Researcher: The target is an ArnR1-like winged helix-turn-helix domain-containing protein from unclassified Nitrososphaerota: MQAGKLDIVAAILQSCSSPAGSSKKELRSKTNIGIKQLNELLKMMEAKNLISKSAPDSGRDRITLKITERGIKFLVMYDAVKMKYLTASSST

The starting antibody Fv, numbered sequentially along each chain, is: VH: QVQLQQSGPEDVKPGASVKISCKASGYSISSKDYYWNWVKQSPGKGLEWLAHIDHKLLTDYNPSLKSRATLTVDKSSSTVYLELRSLTSEDSSVYYCARGYVPDSYSPLDYWGQGTTVTVSS VL: DIVMTQTPSSLPVSLGDQASISCRSSQSLNFNPSLKYLEWYLQKPGQSPKLLIYKASNRASGVPDRFSGSGSGTDFTLKISRVEAEDLGIYYCFQSLGLPGTFGAGTKLELK

Here is the predicted structure of the unmutated complex.
């Protein structure tokens, strides 16, 4: 897995953690990746139970994606690793 | 209404394996709304979370198990199993199964089984 | 592992007393300002644990309103406004933000 891929997965999870979740359109905007790459990531993330689909809202053509508890644990571990090794605070 | 019925007491020898069961009634264990958890209670040490399995059969384990445990599901009988291998006297405990209900990406343990006593004695 | 420090270990009371139990975590249990991964469980003698409080302050179904939870970040409190005999037992706090989830050591609520 490329280093940027984990960062993109984390960004998707962060967006899906809002109470309303996220649409695919919002995720494309926030991650700035192509639709093909986004679809592949979302499929993998759903298979790993990091996100789940919600029923479409009335009058909308999109599926809403929400973070799962397993996705939250991923994001917590991601942030902990990033803080420990990849930030100025890692030097204490 | 909702019940988690666990298998009966086990008296086993060091080095053996045990497989304890938790049968859910009143809902499907295939539902994406639930996580199935195991919690250990040893005398004088309180409670220790051990592991969980979700509807996709994905598992997470407490590292304290040192890879000696396996969670499995029999969907046809709505039963979750915990297998513990290479048992020692430190594994002598009461083992609880518990349901985590997940409406908002947060799964508190809202129903517990009655517990299964495992005794490891030479 | 997130360490959960629970005080006191034993809390002798008379029926009708107010009781207060503290739980402190080694790191914040807030995923965000409104979502706190802290639960309280009661284990009565001879019984399985029972969920009392989730998300730090929400009472589980069927839990009397004399139980209240509060706190944020690393400091959490369970209060019982008027202790009844059915409230006696061991209280555990639990965090489920980290993997593994971890319990406090327990507080035994007992008669004087």
């Amino acid at each position: 897995m490329q280093a940027g891929k984990l960062d993109i997965v984390a960004a998707i999870l962060q967006s899906c953690s809002s109470p309303a979740g996220s649409s695919k359109k919002e995720l494309r905007s926030k991650t700035n990746i192509g639709i093909k790459q986004l679809n592949e990531l979302l499929k993998m993330m759903e298979a790993k139970n990091l996100i789940s689909k919600s029923a479409p809202d009335s009058g909308r053509d999109r599926i809403t994606l929400k973070i799962t508890e397993r996705g939250i644990k991923f994001l917590v571990m991601y942030d902990a690793v990033k803080m420990k090794y990849l930030t100025a605070s890692s030097s204490t | 209404q909702v019940q988690l019925q666990q298998s009966g007491p086990e008296d086993v020898k060091p080095g053996a394996s045990v497989k304890i069961s938790c049968k859910a009634s009143g809902y499907s264990i295939s539902s994406k709304d639930y996580y199935w958890n195991w919690v250990k209670q040893s005398p004088g040490k309180g409670l220790e979370w051990l592991a969980h399995i979700d509807h996709k059969l994905l598992t997470d384990y407490n590292p304290s198990l040192k890879s000696r445990a396996t969670l499995t599901v029999d969907k046809s009988s709505s039963t979750v199993y915990l297998e513990l291998r290479s048992l020692t006297s430190e594994d002598s405990s009461v083992y609880y199964c518990a349901r985590g209900y997940v409406p908002d990406s947060y799964s508190p343990l809202d129903y517990w089984g009655q517990g299964t006593t495992v005794t490891v004695s030479s | 592992d997130i360490v959960m420090t629970q005080t006191p270990s034993s809390l002798p009371v008379s029926l009708g007393d107010q009781a207060s139990i503290s739980c402190r975590s080694s790191q914040s249990l807030n995923f965000n300002p409104s979502l706190k991964y802290l639960e309280w469980y009661l284990q009565k003698p001879g019984q399985s644990p029972k969920l009392l409080i989730y998300k730090a302050s929400n009472r589980a179904s069927g839990v009397p309103d004399r139980f209240s939870g509060s706190g944020s970040g690393t400091d959490f409190t369970l209060k019982i406004s008027r202790v009844e005999a059915e409230d006696l037992g061991i209280y555990y706090c639990f965090q489920s933000l980290g993997l593994p989830g971890t319990f406090g050591a327990g507080t035994k609520l007992e008669l004087k």

Where does it sit?

Modeller: On the target helix carrying E69, R70, I72, K73 and V76, and on nearby S17, K48, N49, I67 and T68. Every structure and outcome here is computed, not measured.

Researcher: Heavy-chain Y106 grazes target E69, and light-chain L97 rests on V76. Do heavy-chain Y106G and light-chain L97A together improve or spoil binding?

Modeller: They are predicted to spoil it. No reliable pose emerges; lost nonpolar contact or a floppier loop could be responsible.

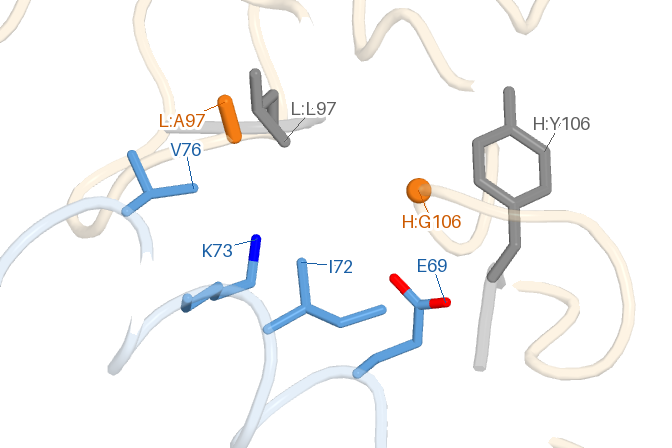
Light-chain L97A and heavy-chain Y106G near target E69, I72, K73 and V76, with old side chains gray, new ones orange and target residues blue. These views use one predicted model apiece and draw its polar contacts as dashes; the text follows the consensus of the predictions, so the two can differ.

Researcher: Heavy-chain H52 skims target K73, and K56 lies against N49. Does H52E with K56M compromise recognition?

Modeller: Yes, severely, in the prediction. Both make the loop's net charge more negative, but without a dependable pose the cause is unclear.

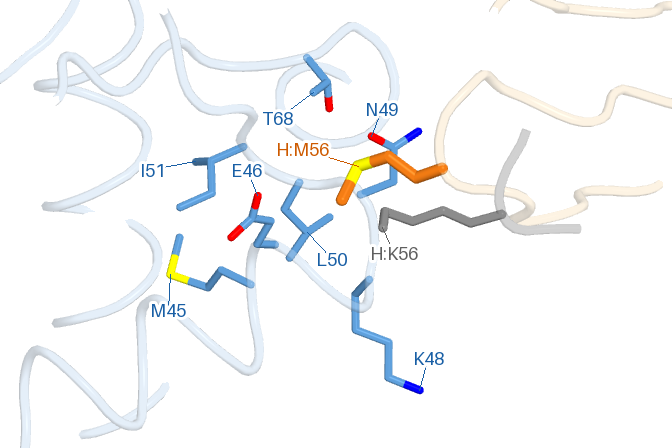
Heavy-chain K56M, laid onto the earlier pose, near target E46, K48 and N49.

Researcher: Heavy-chain S105 touches target T68 and hydrogen-bonds to I67's backbone, while S107 bonds to E69. With S105W and S107Y, does the binder hold differently?

Modeller: Yes, its predicted hold weakens. Its placement becomes uncertain, perhaps because large rings cannot fit where the serines bond.

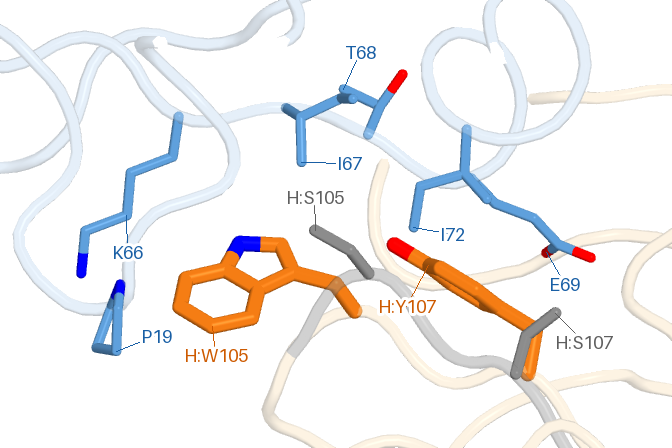
Heavy-chain S105W and S107Y near target I67, T68 and E69.

Researcher: Heavy-chain L58 contacts target K48 and R70, and T59 brushes R70. Is my colleague right that L58R with T59I binds more poorly?

Modeller: Yes, the model puts it far behind. There is no trustworthy pose, though arginine beside two positive residues suggests repulsion.

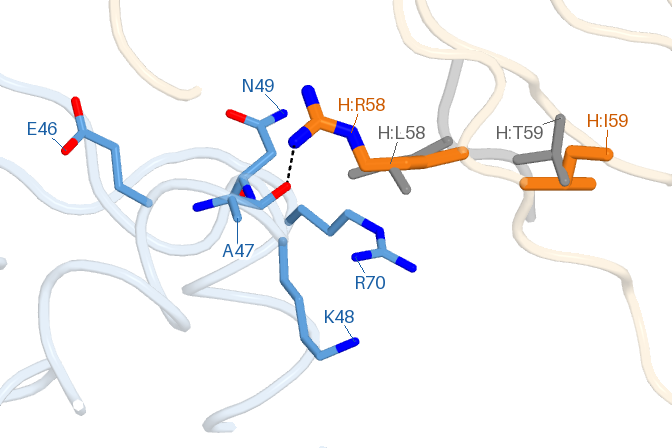
Heavy-chain L58R and T59I near target K48 and R70.

Researcher: Light-chain Y37 leans on target I72, and G98 just reaches K73. Is Y37D with G98R predicted to be better?

Modeller: No, predicted much worse, with no settled pose. Aspartate may suit nonpolar I72 badly, and arginine may crowd the interface.

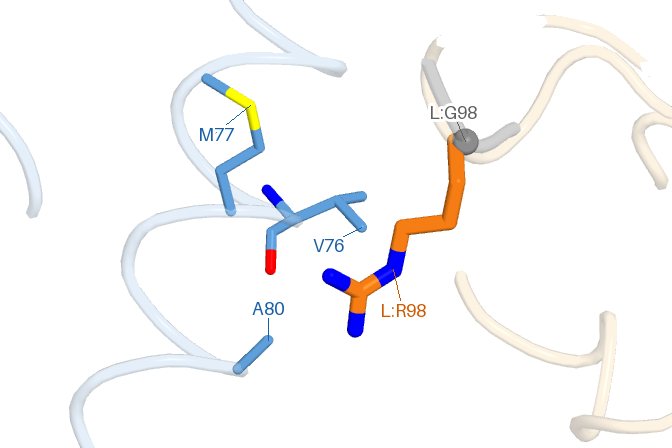
Light-chain G98R, laid onto the earlier pose, near target V76, M77 and A80.

Researcher: Heavy-chain Y35 hydrogen-bonds to target N49, and Y106 grazes E69. Do Y35K and Y106W help or harm?

Modeller: They are expected to harm binding. The pose is unresolved, so loss of the N49 bond is only a candidate explanation.

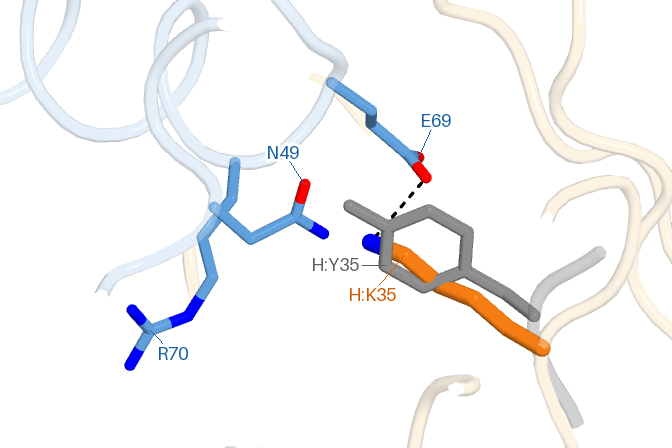
Heavy-chain Y35K near target N49, E69 and R70.

Researcher: Heavy-chain S105 bonds to target I67's backbone, and light-chain S96 bonds through its backbone to K73. Do heavy-chain S105N and light-chain S96H compromise recognition?

Modeller: No, predicted recognition improves, and this becomes the working design. Both bonds persist, N105 reaches I72, H96 hydrogen-bonds to E69, and light-chain Y37 also meets E69. Somewhat longer polar side chains seem to fit this helix.

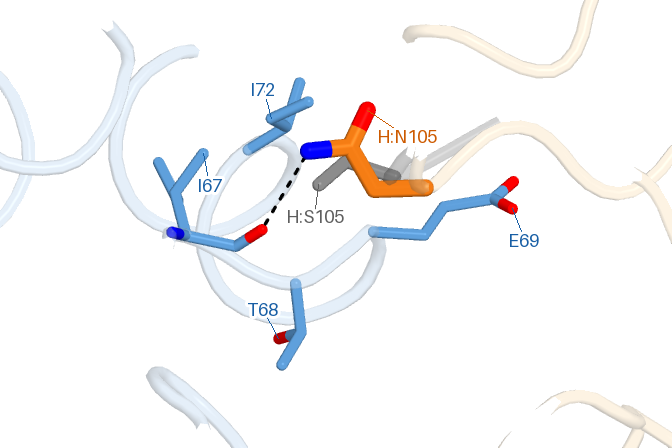
Heavy-chain S105N near target I67, T68, E69 and I72.

Researcher: Heavy-chain H55 skims target N49, and light-chain F31 covers S17, I72 and L75. Do heavy-chain H55S and light-chain F31L change the hold?

Modeller: Yes, it loosens in the model. S55 has no lasting contact, and L31 keeps only I72. Leucine probably covers the patch less well than a ring.

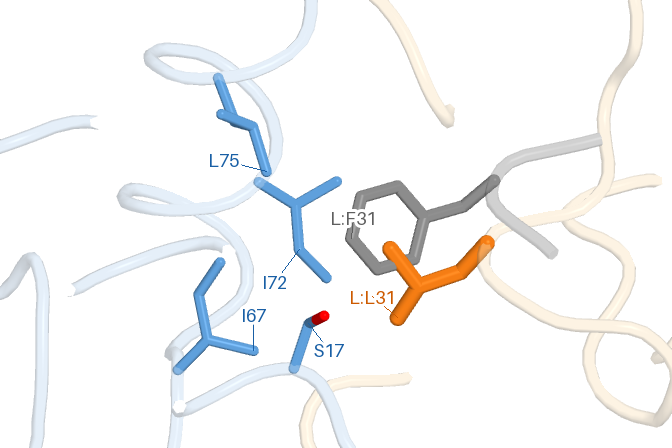
Light-chain F31L near target S17, I72 and L75.

Researcher: Heavy-chain D54 hydrogen-bonds to target N49, and L58 now touches K48, N49 and R70. My colleague expects D54E with L58F to bind worse. Do you?

Modeller: Yes, the prediction agrees. Both keep their partners, but heavy-chain D60 loses its salt bridge to R70, possibly disturbed by the extra bulk.

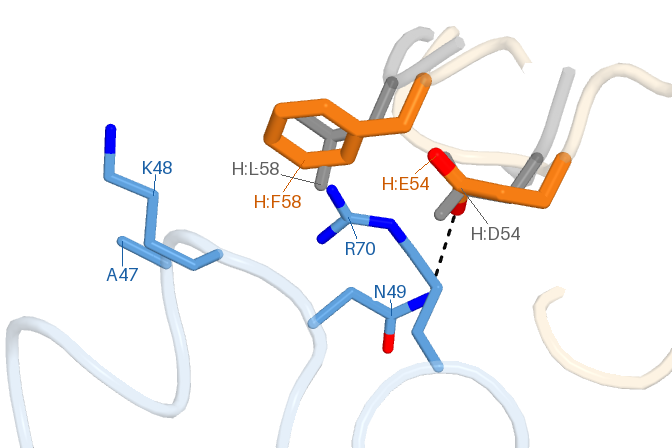
Heavy-chain L58F and D54E near target K48, N49 and R70.

Researcher: Heavy-chain L58 has those same contacts, while N105 bonds to target I67 and touches T68 and I72. Is L58Q with N105S better?

Modeller: No, predicted comparable, so the working design stays. Q58 gives up N49 but hydrogen-bonds to R70, and S105 loses I72. These may offset each other, or each may matter little.

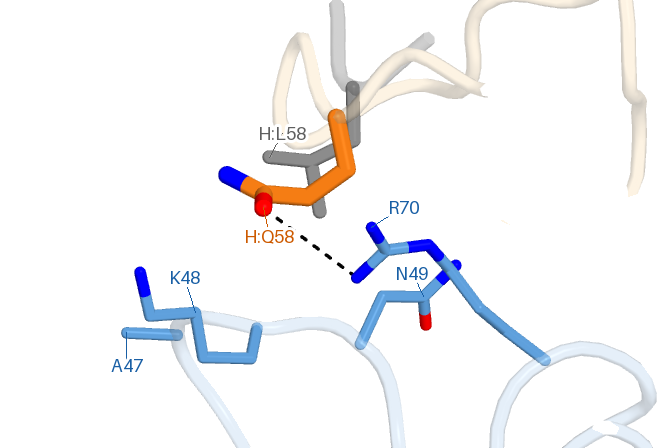
Heavy-chain L58Q near target K48, N49 and R70.

Researcher: Heavy-chain T59 brushes target R70, and N105 bonds to I67's backbone. Do T59M and N105D improve or spoil binding?

Modeller: They spoil predicted binding badly. M59 makes no stable contact, and D105 only skims the target. Unlike serine or asparagine, aspartate cannot donate a side-chain hydrogen bond, and nearby E69 may repel it.

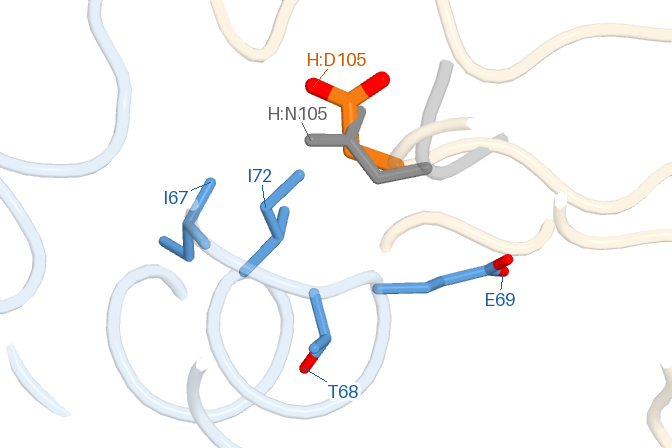
Heavy-chain N105D near target I67, T68 and E69.

Researcher: Light-chain F31 covers target S17, I72 and L75, and Y37 meets E69 and I72. Does F31R with Y37W compromise recognition?

Modeller: Yes, computed recognition falls sharply. R31 loses S17 but gains a salt bridge to D79, and W37 keeps its partners. Charge on a nonpolar patch, or tryptophan's size, may outweigh that bridge.

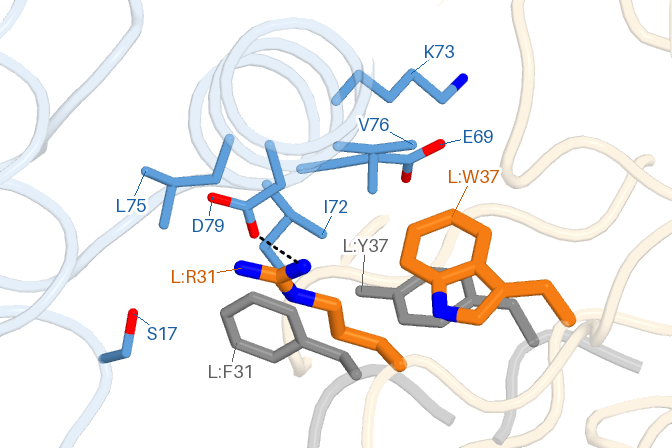
Light-chain F31R and Y37W near target S17, E69, I72, L75 and D79.

Researcher: Light-chain Y37 meets target E69 and I72, while P100 has no regular contact. With Y37F and P100V, is the hold different?

Modeller: Yes, it is predicted to hold better, and both substitutions join the working design. F37 keeps its partners, so the hydroxyl looks dispensable. V100 stays off the target, but light-chain G98 gains a backbone bond to K73 and L99 reaches M77. Replacing proline may let that loop settle differently.

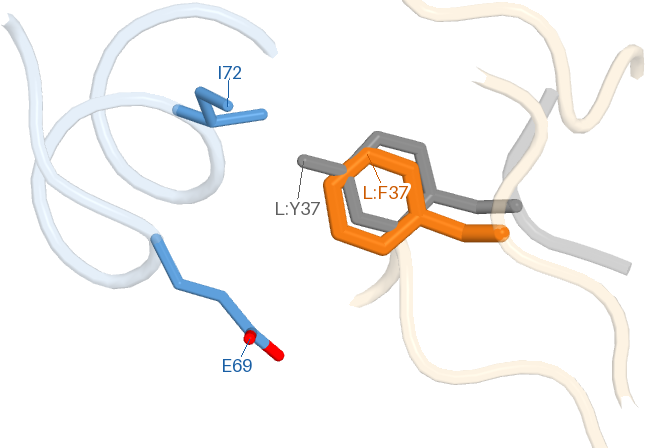
Light-chain Y37F near target E69 and I72.

Researcher: Heavy-chain H55 skims target N49, and light-chain H96 bonds to E69. Is my colleague right that heavy-chain H55G with light-chain H96D is poorer?

Modeller: Yes, far poorer by prediction. G55 loses touch, and D96 forms a salt bridge with K73 but sits close to negative E69. That repulsion may explain why light-chain F37 leaves E69 and G98 loses its bond.

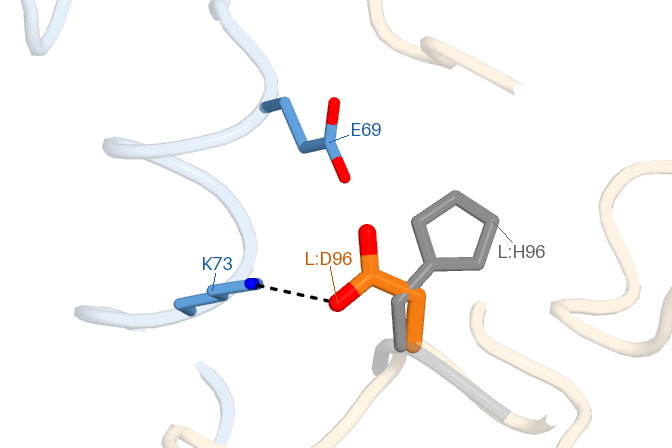
Light-chain H96D near target E69 and K73.

Researcher: Heavy-chain K56 now only grazes target E46, A47 and N49, and T59 brushes R70. Is K56Y with T59N the better binder?

Modeller: No, predicted worse. Y56 lies against E46 and N49 and bonds to E46's backbone, yet N59 makes no lasting contact and light-chain G98 loses its K73 bond. The contacts do not clearly explain the decline.

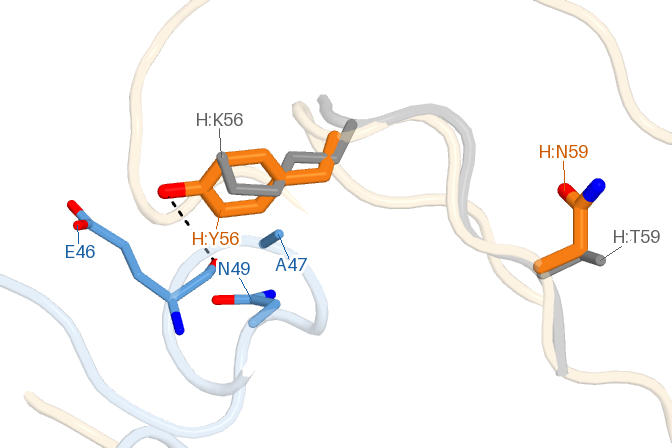
Heavy-chain K56Y and T59N near target E46, A47 and N49.

Researcher: Heavy-chain L58 now contacts just target K48, and P108 has no consistent contact. Do L58I and P108Y help or harm?

Modeller: They help in the prediction, and both are kept. I58 touches K48 and R70, and heavy-chain K56 returns to N49. Isoleucine's branching may fit better, while Y108, still off the target, could act through loop shape.

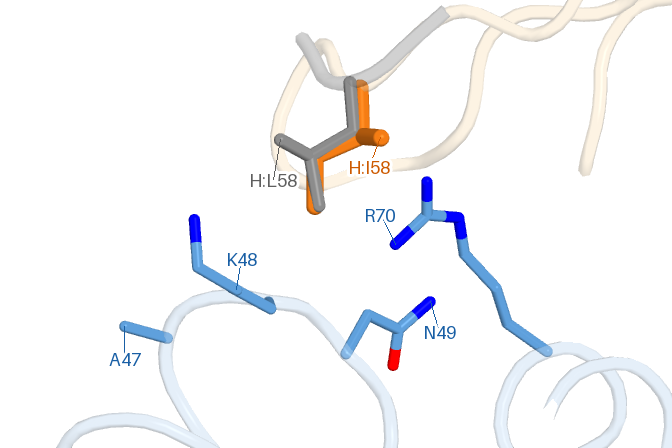
Heavy-chain L58I near target K48, N49 and R70.

Researcher: Which design comes out best?

Modeller: That one, predicted to bind far better than the start, with a confidently modelled interface. It carries heavy-chain L58I, S105N and P108Y, and light-chain Y37F, S96H and P100V: VH: QVQLQQSGPEDVKPGASVKISCKASGYSISSKDYYWNWVKQSPGKGLEWLAHIDHKLITDYNPSLKSRATLTVDKSSSTVYLELRSLTSEDSSVYYCARGYVPDNYSYLDYWGQGTTVTVSS VL: DIVMTQTPSSLPVSLGDQASISCRSSQSLNFNPSLKFLEWYLQKPGQSPKLLIYKASNRASGVPDRFSGSGSGTDFTLKISRVEAEDLGIYYCFQHLGLVGTFGAGTKLELK

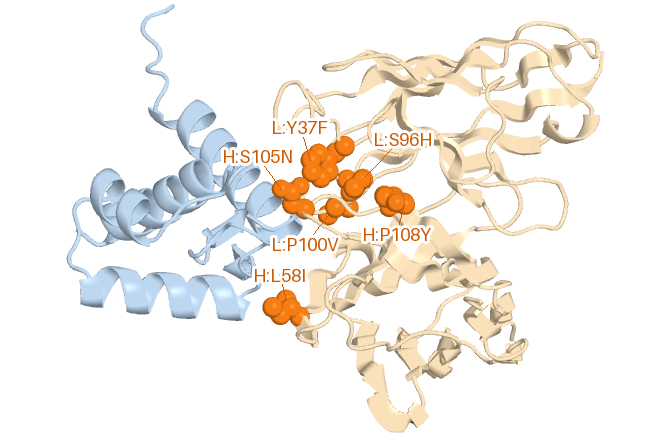
The final complex, with the target pale blue, the binder pale orange and changed side chains as orange spheres.

Researcher: What does this target want from a binder?

Modeller: Every round pairs substitutions, so individual preferences are inferred. On the light chain, the predictions favor phenylalanines at 31 and 37 around target I72, leucine at 97 on V76, histidine at 96 bonding to E69, and backbone bonds from 96 and 98 to K73.

On the heavy chain, they favor Y35 and D54 bonding to target N49, D60 pairing with R70, a medium-sized uncharged residue at 58, and small neutral polar residues at 105 and 107. Replacing proline at heavy-chain 108 and light-chain 100 also accompanies predicted gains.

They disfavor negative charge near target E69, positive charge beside K48 and R70, charged replacements for the rings on I72, and bulky rings at heavy-chain 105 and 107. A new salt bridge alone is no assurance of better predicted binding.